# Designing a minibinder for an archaeal ferritin-like protein

The target is a ferritin-like diiron domain-containing protein from Archaea, possibly represented here by a single domain.

Target sequence: MLRKKAKKECYNPEKKARRKVFMLLAISIQYIRRVILLGDNKPSKKIVEMIQAALTTEHQANIQYLSHAEIVDGFDSEPIIAKLKEIADDEKGHQAKLRELLGDYLGEVPTMEIAKTKKAGSVKEILETNLVDEKQAVKDYTAVMEQLKAEKAELPYAFLTAEHTIRHIIMDECEHIAELKKLLAVKP

Starting binder sequence: MSNKEKIEIDIEKAIRAIFKIQDIIQDAKDNGDGDLDFDEIMKLAEKITKLAAEIAEYEEKIRKENS

Structure prediction before any mutation:
Amino acid sequence: MLRKKAKKECYNPEKKARRKVFMLLAISIQYIRRVILLGDNKPSKKIVEMIQAALTTEHQANIQYLSHAEIVDGFDSEPIIAKLKEIADDEKGHQAKLRELLGDYLGEVPTMEIAKTKKAGSVKEILETNLVDEKQAVKDYTAVMEQLKAEKAELPYAFLTAEHTIRHIIMDECEHIAELKKLLAVKP
Amino acid sequence: MSNKEKIEIDIEKAIRAIFKIQDIIQDAKDNGDGDLDFDEIMKLAEKITKLAAEIAEYEEKIRKENS
Repeated sequence: MLRKKAKKECYNPEKKARRKVFMLLAISIQYIRRVILLGDNKPSKKIVEMIQAALTTEHQANIQYLSHAEIVDGFDSEPIIAKLKEIADDEKGHQAKLRELLGDYLGEVPTMEIAKTKKAGSVKEILETNLVDEKQAVKDYTAVMEQLKAEKAELPYAFLTAEHTIRHIIMDECEHIAELKKLLAVKP
Repeated sequence: MSNKEKIEIDIEKAIRAIFKIQDIIQDAKDNGDGDLDFDEIMKLAEKITKLAAEIAEYEEKIRKENS
């Protein structure tokens, strides 16, 4: 949020001029968001269903990572627990972004459904199970991106926000893949 | 070019500028609260404010055309 940025400028003699610019920026962003929300976006049933399905998977991923983190044990387990909880927090952030996209830009009620979670009995199984899920998430979000691009003409005000949201989620999931692979390489 | 088309173009430019500001802030956080490029942020902020004013002008023109 841009208002956090304005607070950092309190102790610089030039900050009075900067505060004015950032206040105008905040007003301008709020105005632009309103224009986007009221715009003529016509999302297909297909893209809405794909994004809703992704939200169900984000619900599942958050719950699954938190549950898996609780069954990791042993003296050397703390870095793995911390990483699983960090990834769970990222998935919570993805939920918020998908809900905003559905509700505020596409005019849809975000689903409360949760995809089926997966059990794992060992640290190795936990890491492997979630690595498979992360790879599948990248494939699914890539399909969302392809469908979104195919509908660009029908989303004159929402496309860039939707594209930006999905692209950054893909980047996060790719980072999770790399992190899980690193943990698997160190703790077989 | 219609006023509606002008709004669409300006919205695209504004969204891209907003994302650039977000990227600058995120890069500073990723580098341990490294130095923020305030000059670039200020430039982008002024651009966004100007685009919002242009969009408002185009909306007013559409309103007058329809009244």

All structures and binding outcomes here are computed predictions, not laboratory measurements.

## Candidate 1

Substituting I to M at position 55 increases predicted affinity. In the binder's second helix, I55 touches only target Y31, whereas methionine also reaches I32 and V35. Its longer, flexible chain plausibly suits this hydrophobic patch. Elsewhere, binder A14 meets target I32, while some contacts disappear, including the salt bridge from binder K4 to target D40. This candidate becomes the parent, the design on which further substitutions are made.

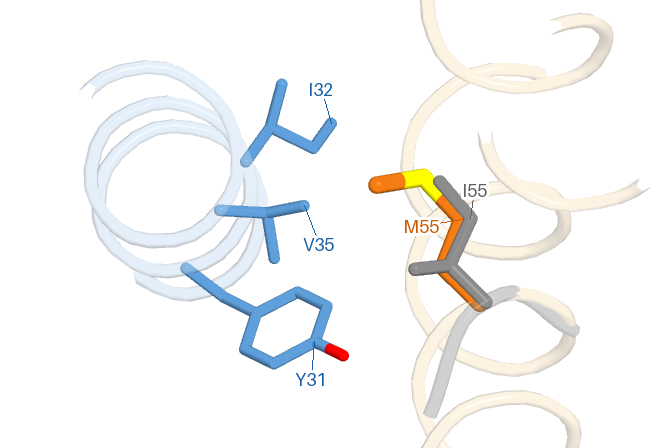
I to M at position 55 beside target Y31, I32 and V35, with the old side chain gray, the new one orange and target residues blue. Here and below, any dashes link polar atoms that lie close in one sampled model; the discussion ignores those that don't recur across predictions.

## Candidate 2

With A to G at position 45, T to R at 49 and E to H at 59, predicted affinity decreases sharply. In the parent, A45 touches target L25, T49 hydrogen-bonds to S28, and E59 forms a hydrogen bond with Y31 and a salt bridge with R34. Glycine may weaken the helix, and histidine removes the negative charge, but no reliable complex emerges to show which matters.

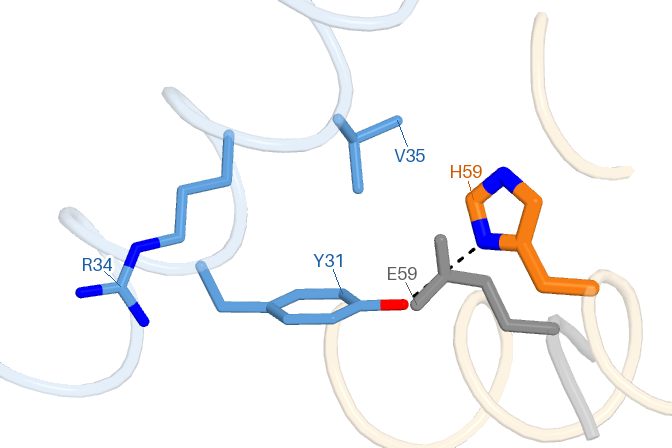
E to H at position 59, with target Y31, R34 and V35.

## Candidate 3

Combining E to A at position 8, M to F at 55 and A to L at 56 greatly decreases predicted affinity. The parent's E8 rests against target P156 and Y157, and its A56 makes a backbone hydrogen bond to Y31. Bulkier residues at 55 and 56 could crowd that tyrosine, although the candidate's placement is too uncertain to tell.

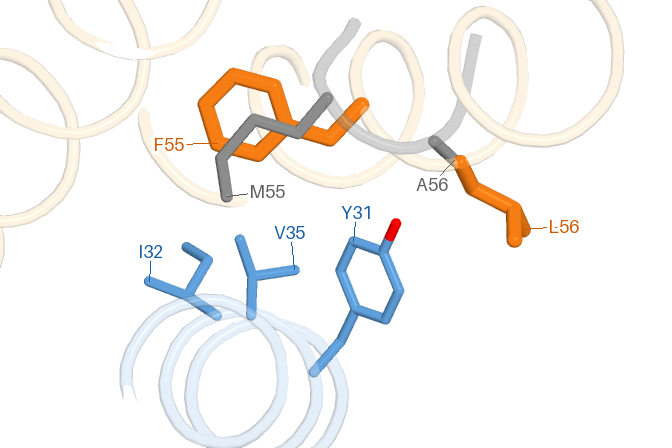
M to F at position 55 and A to L at 56, near target Y31, I32 and V35.

## Candidate 4

A to Q at position 45, T to D at 49 and E to K at 59 bring a large decrease in predicted affinity. No dependable binding arrangement is found. Lysine would put a positive charge near target R34, and glutamine a long polar chain beside target L25. Either might be unfavorable.

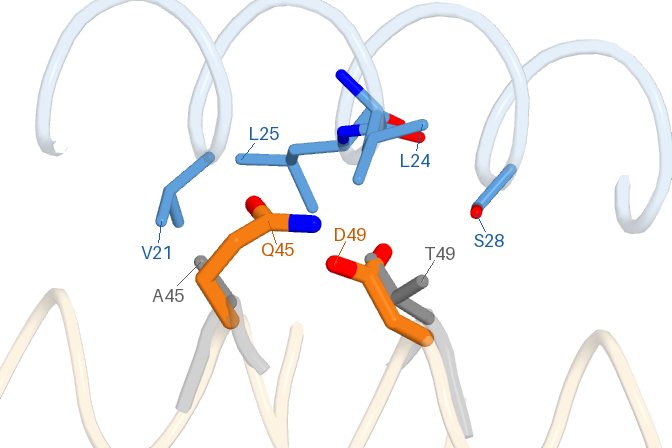
A to Q at position 45 and T to D at 49, overlaid on the parent's pose near target V21, L24, L25 and S28.

## Candidate 5

Changing I to V at position 18, F to Y at 38 and M to L at 55 decreases predicted affinity steeply. The parent's I18 contacts target I29, F38 grazes R18, and M55 spans Y31, I32 and V35. Valine and leucine may lack the reach of the residues they replace, but without a trustworthy model the cause stays open.

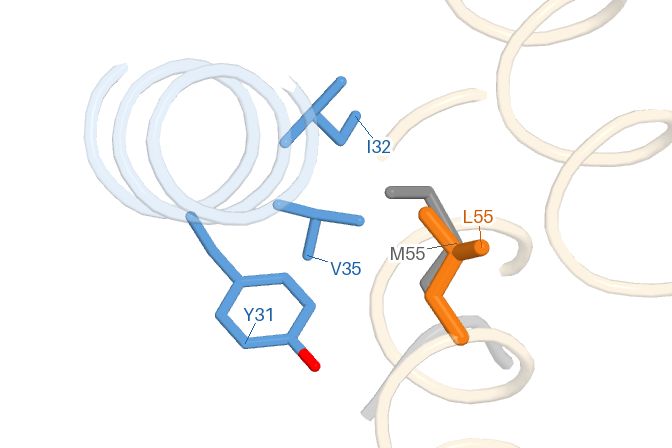
M to L at position 55, facing target Y31, I32 and V35.

## Candidate 6

For K to R at position 4, I to F at 15 and M to F at 55, predicted affinity decreases markedly. In the parent's first helix, K4 only brushes target Y157, while I15 lies against I36 and L160. Rigid aromatic rings may fit poorly at 15 or 55, though neither is tested alone and the complex cannot be modelled with confidence.

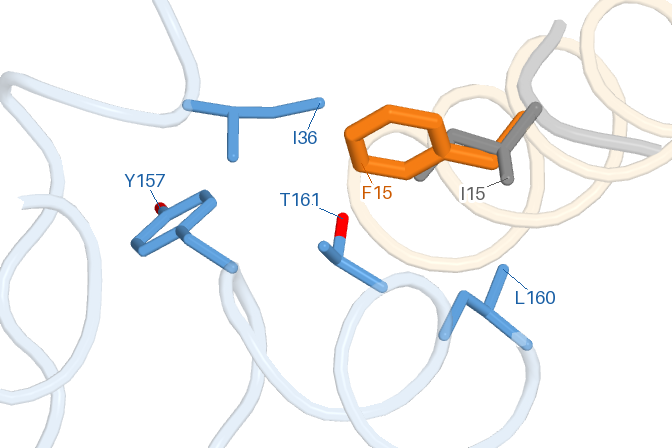
I to F at position 15, among target I36, Y157, L160 and T161.

## Candidate 7

E to Q at position 12, A to M at 56 and E to P at 59 together decrease predicted affinity substantially. Binder Q12 still touches target L160, and M56 leans on Y31 without the former backbone hydrogen bond. Proline, which tends to disrupt helices, keeps none of E59's interactions with target Y31 and R34. Binder M55 also loses target V35, so damage to this end of the interface is a plausible explanation.

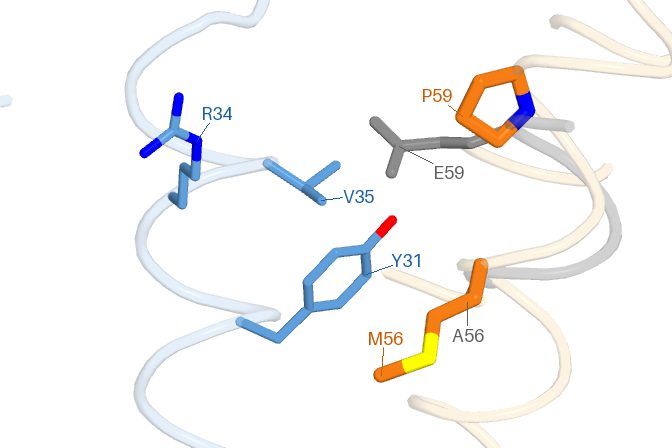
E to P at position 59 and A to M at 56, alongside target Y31, R34 and V35.

## Candidate 8

The single substitution I to A at position 48 greatly decreases predicted affinity. The parent's I48 sits against target L25, and trimming it leaves no well-defined complex. Its hydrophobic bulk probably fills space at the interface or supports the binder's own helices. The parent still carries only M55 as a change from the start.

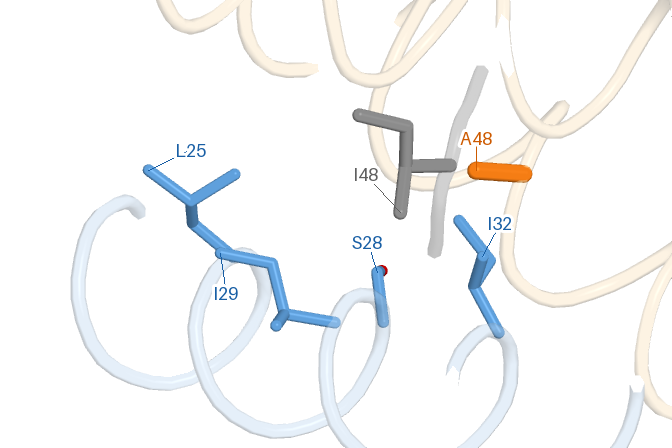
I to A at position 48, opposite target L25, S28, I29 and I32.

## Candidate 9

With I to Q at position 15, predicted affinity increases. Glutamine preserves the contacts with target I36 and L160 and adds a hydrogen bond to T161. This suggests a site that welcomes a carbon chain with a polar tip. Binder F19 and F38 regain target L160 and R18, respectively, although binder R16 now approaches the like-charged target K152. Q15 joins the parent.

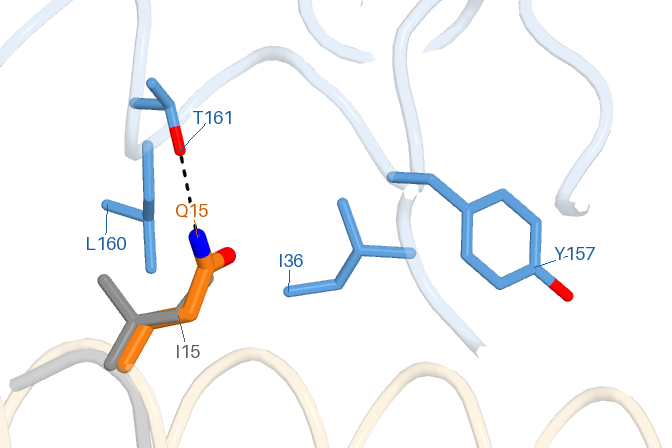
I to Q at position 15, beside target I36, Y157, L160 and T161.

## Candidate 10

Substituting D to E at position 33 leaves predicted affinity essentially unchanged. Both acids sit in a binder loop and make no lasting contact with the target, so the extra length probably has little to act on. The substitution is not kept at this stage.

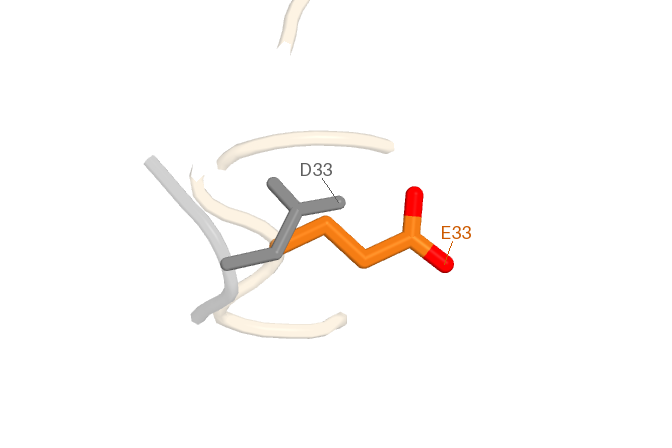
D to E at position 33, with no target residue close enough to draw.

## Candidate 11

F to W at position 19 causes a large decrease in predicted affinity. Phenylalanine contacts target L160, T161 and H164, but tryptophan loses L160. Along the same helix, binder I11, A14 and Q15 lose target V35, I32 and I36, respectively. The larger ring seems to shift the helix, a cost that the restored salt bridge between binder K4 and target D40 does not offset.

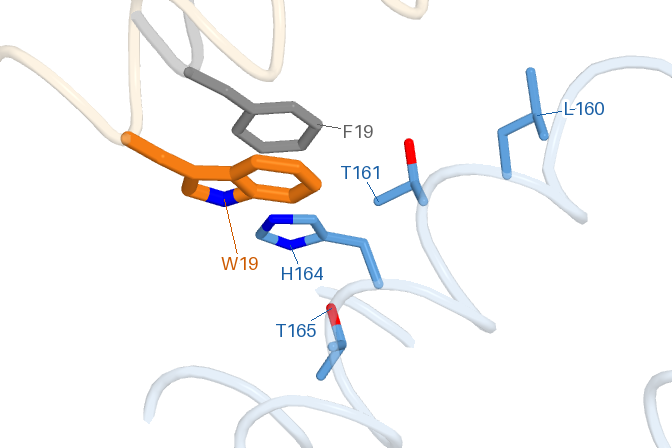
F to W at position 19, against target L160, T161, H164 and T165.

## Candidate 12

When Q to L at position 15, D to G at 23 and T to P at 49 are combined, predicted affinity decreases strongly. Leucine retains target I36 and L160 but cannot hydrogen-bond to T161. Glycine gives up faint contacts with target H164 and H168, while proline settles against L24 and S28. Both can destabilize helices, so the lost hydrogen bond is only one possible cause.

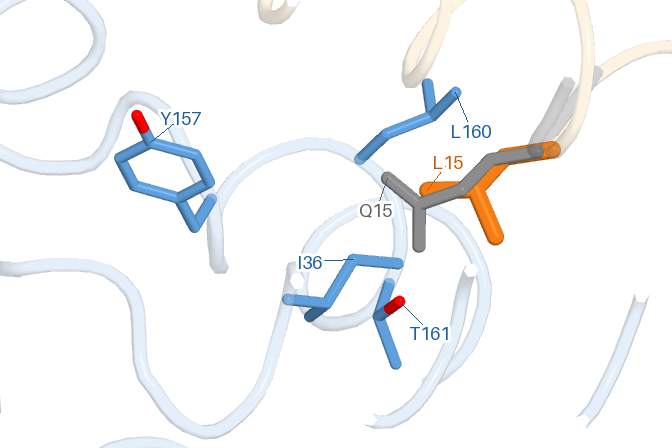
Q to L at position 15, near target I36, Y157, L160 and T161.

## Candidate 13

N to Y at position 3, E to L at 8 and E to H at 12 increase predicted affinity. Position 3 makes no stable target contact with either residue. Leucine keeps the contacts with target P156 and Y157, presumably suiting their rings better than a charged glutamate. Histidine retains target L160 and adds a hydrogen bond to the P156 backbone.

Binder Q15 also gains hydrogen bonds to the backbone of target Y157 and T161. Target I32 gains binder I11 as a partner while losing A52 and M55. All three substitutions enter the parent, their separate contributions unresolved.

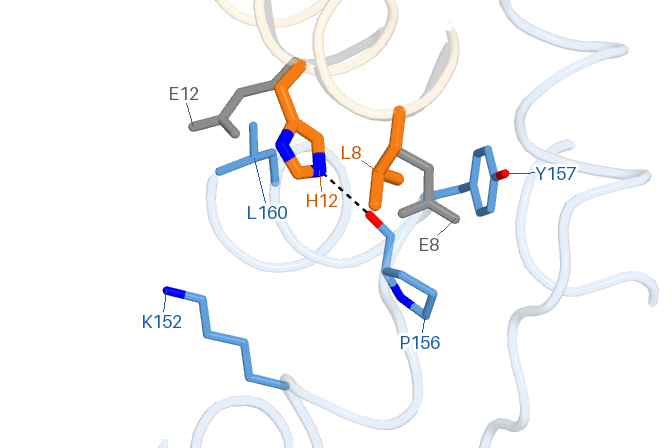
E to L at position 8 and E to H at 12, with target K152, P156, Y157 and L160.

## Candidate 14

With D to E at position 33, A to T at 45 and A to V at 52, predicted affinity increases. Threonine adds target V21 to the existing L25 contact, and valine extends from S28 to Y31 and I32. Binder I21 now meets target L25 as I48 leaves it, and binder M42 loses target R18 and F22.

E33 remains away from the target and was neutral alone. The gain therefore probably comes from modestly larger side chains filling space at 45, 52 or both. All three are carried forward.

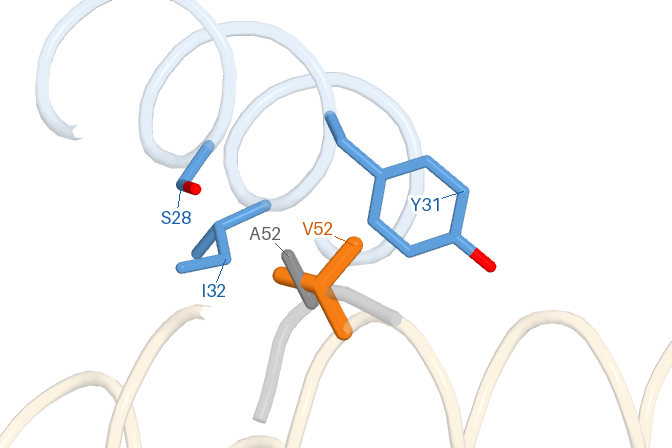
A to V at position 52, facing target S28, Y31 and I32.

## Candidate 15

Changing I to K at position 25 decreases predicted affinity sharply. Binder I25 only skims target F22, so that contact hardly explains why no convincing complex forms. Lysine may place a charge in hydrophobic surroundings or disturb the binder's fold.

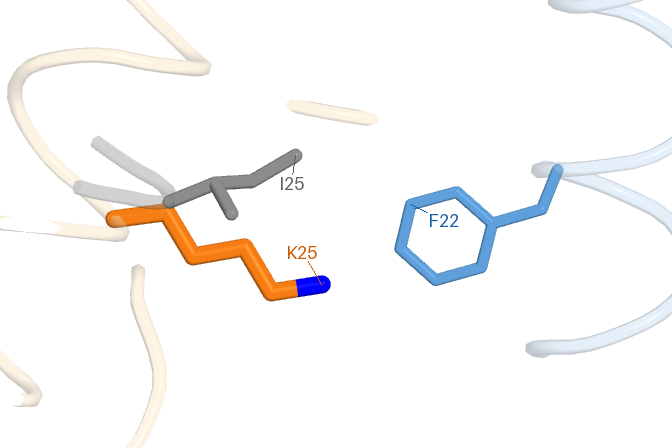
I to K at position 25, overlaid on the parent's pose near target F22.

## Candidate 16

F to Y at position 19, Q to K at 22 and L to M at 36 produce a large decrease in predicted affinity. Tyrosine hydrogen-bonds to target T161 but, like tryptophan, loses L160, and binder Q15 loses its bond to the T161 backbone. Lysine trades a slight contact with target H164 for a position near the positive R33, while the loop methionine just reaches target F22. Disturbed bonding and charge repulsion may both contribute.

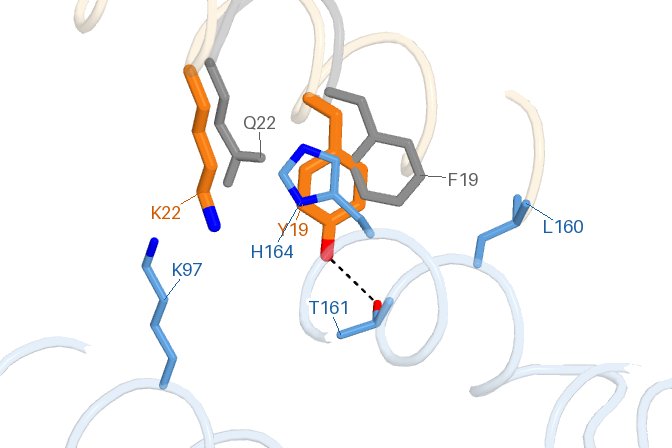
F to Y at position 19 and Q to K at 22, with target K97, L160, T161 and H164.

## Candidate 17

For I to E at position 11, H to Y at 12 and L to R at 36, predicted affinity decreases greatly. The parent's I11 nestles among target I32, V35, I36 and Y157, where a charge would likely be costly. Replacing H12 also risks its hydrogen bond to target P156, whereas L36 has no persistent target partner. The candidate's position on the target is too uncertain to separate these effects.

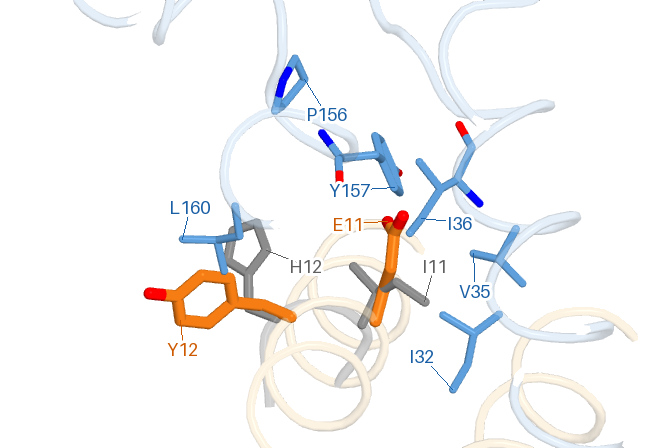
I to E at position 11 and H to Y at 12, overlaid on the parent's pose near target I32, V35, I36, P156, Y157 and L160.

## The resulting design

Candidate 14 is the best overall, with a confidently modelled interface and much higher predicted affinity than the start. It carries Y3, L8, H12, Q15, E33, T45, V52 and M55.

Final binder sequence: MSYKEKILIDIHKAQRAIFKIQDIIQDAKDNGEGDLDFDEIMKLTEKITKLVAEMAEYEEKIRKENS

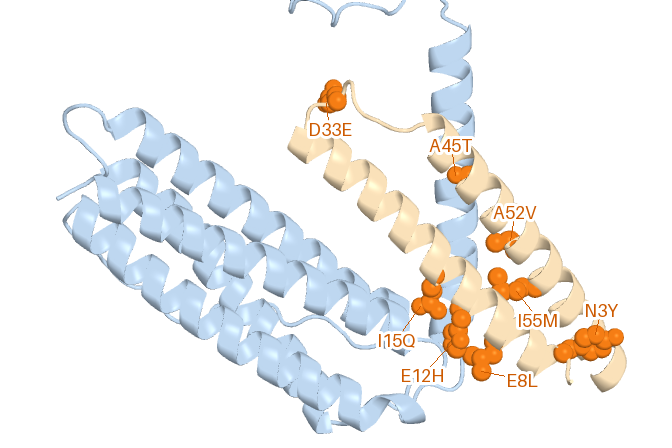
The final complex, with the target pale blue, the binder pale orange and side chains that differ from the start as orange spheres.

## What this target wants

The predictions favor a largely hydrophobic face with a few well-placed hydrogen bonds. On the binder's first helix, L8, I11 and I18 cover target P156, Y157 and the patch formed by I29, I32, V35 and I36. Binder H12 and Q15 supply polar groups for target P156, Y157 and T161, while phenylalanine at 19 fits against target L160, T161 and H164.

On the second helix, binder F38, I41 and M42 cover target R18, V21 and F22. The favored design has small branched residues at 45 and 52, near target L25 and I32, with flexible M55, small A56 and acidic E59 around target Y31.

The clearest things to avoid, each predicted to be costly alone, are alanine at 48, tryptophan at 19 and lysine at 25. Evidence from combined substitutions also cautions against a charge at 11, aromatic bulk at 15 or 55, loss of the acid at 59, and glycine or proline within the helices.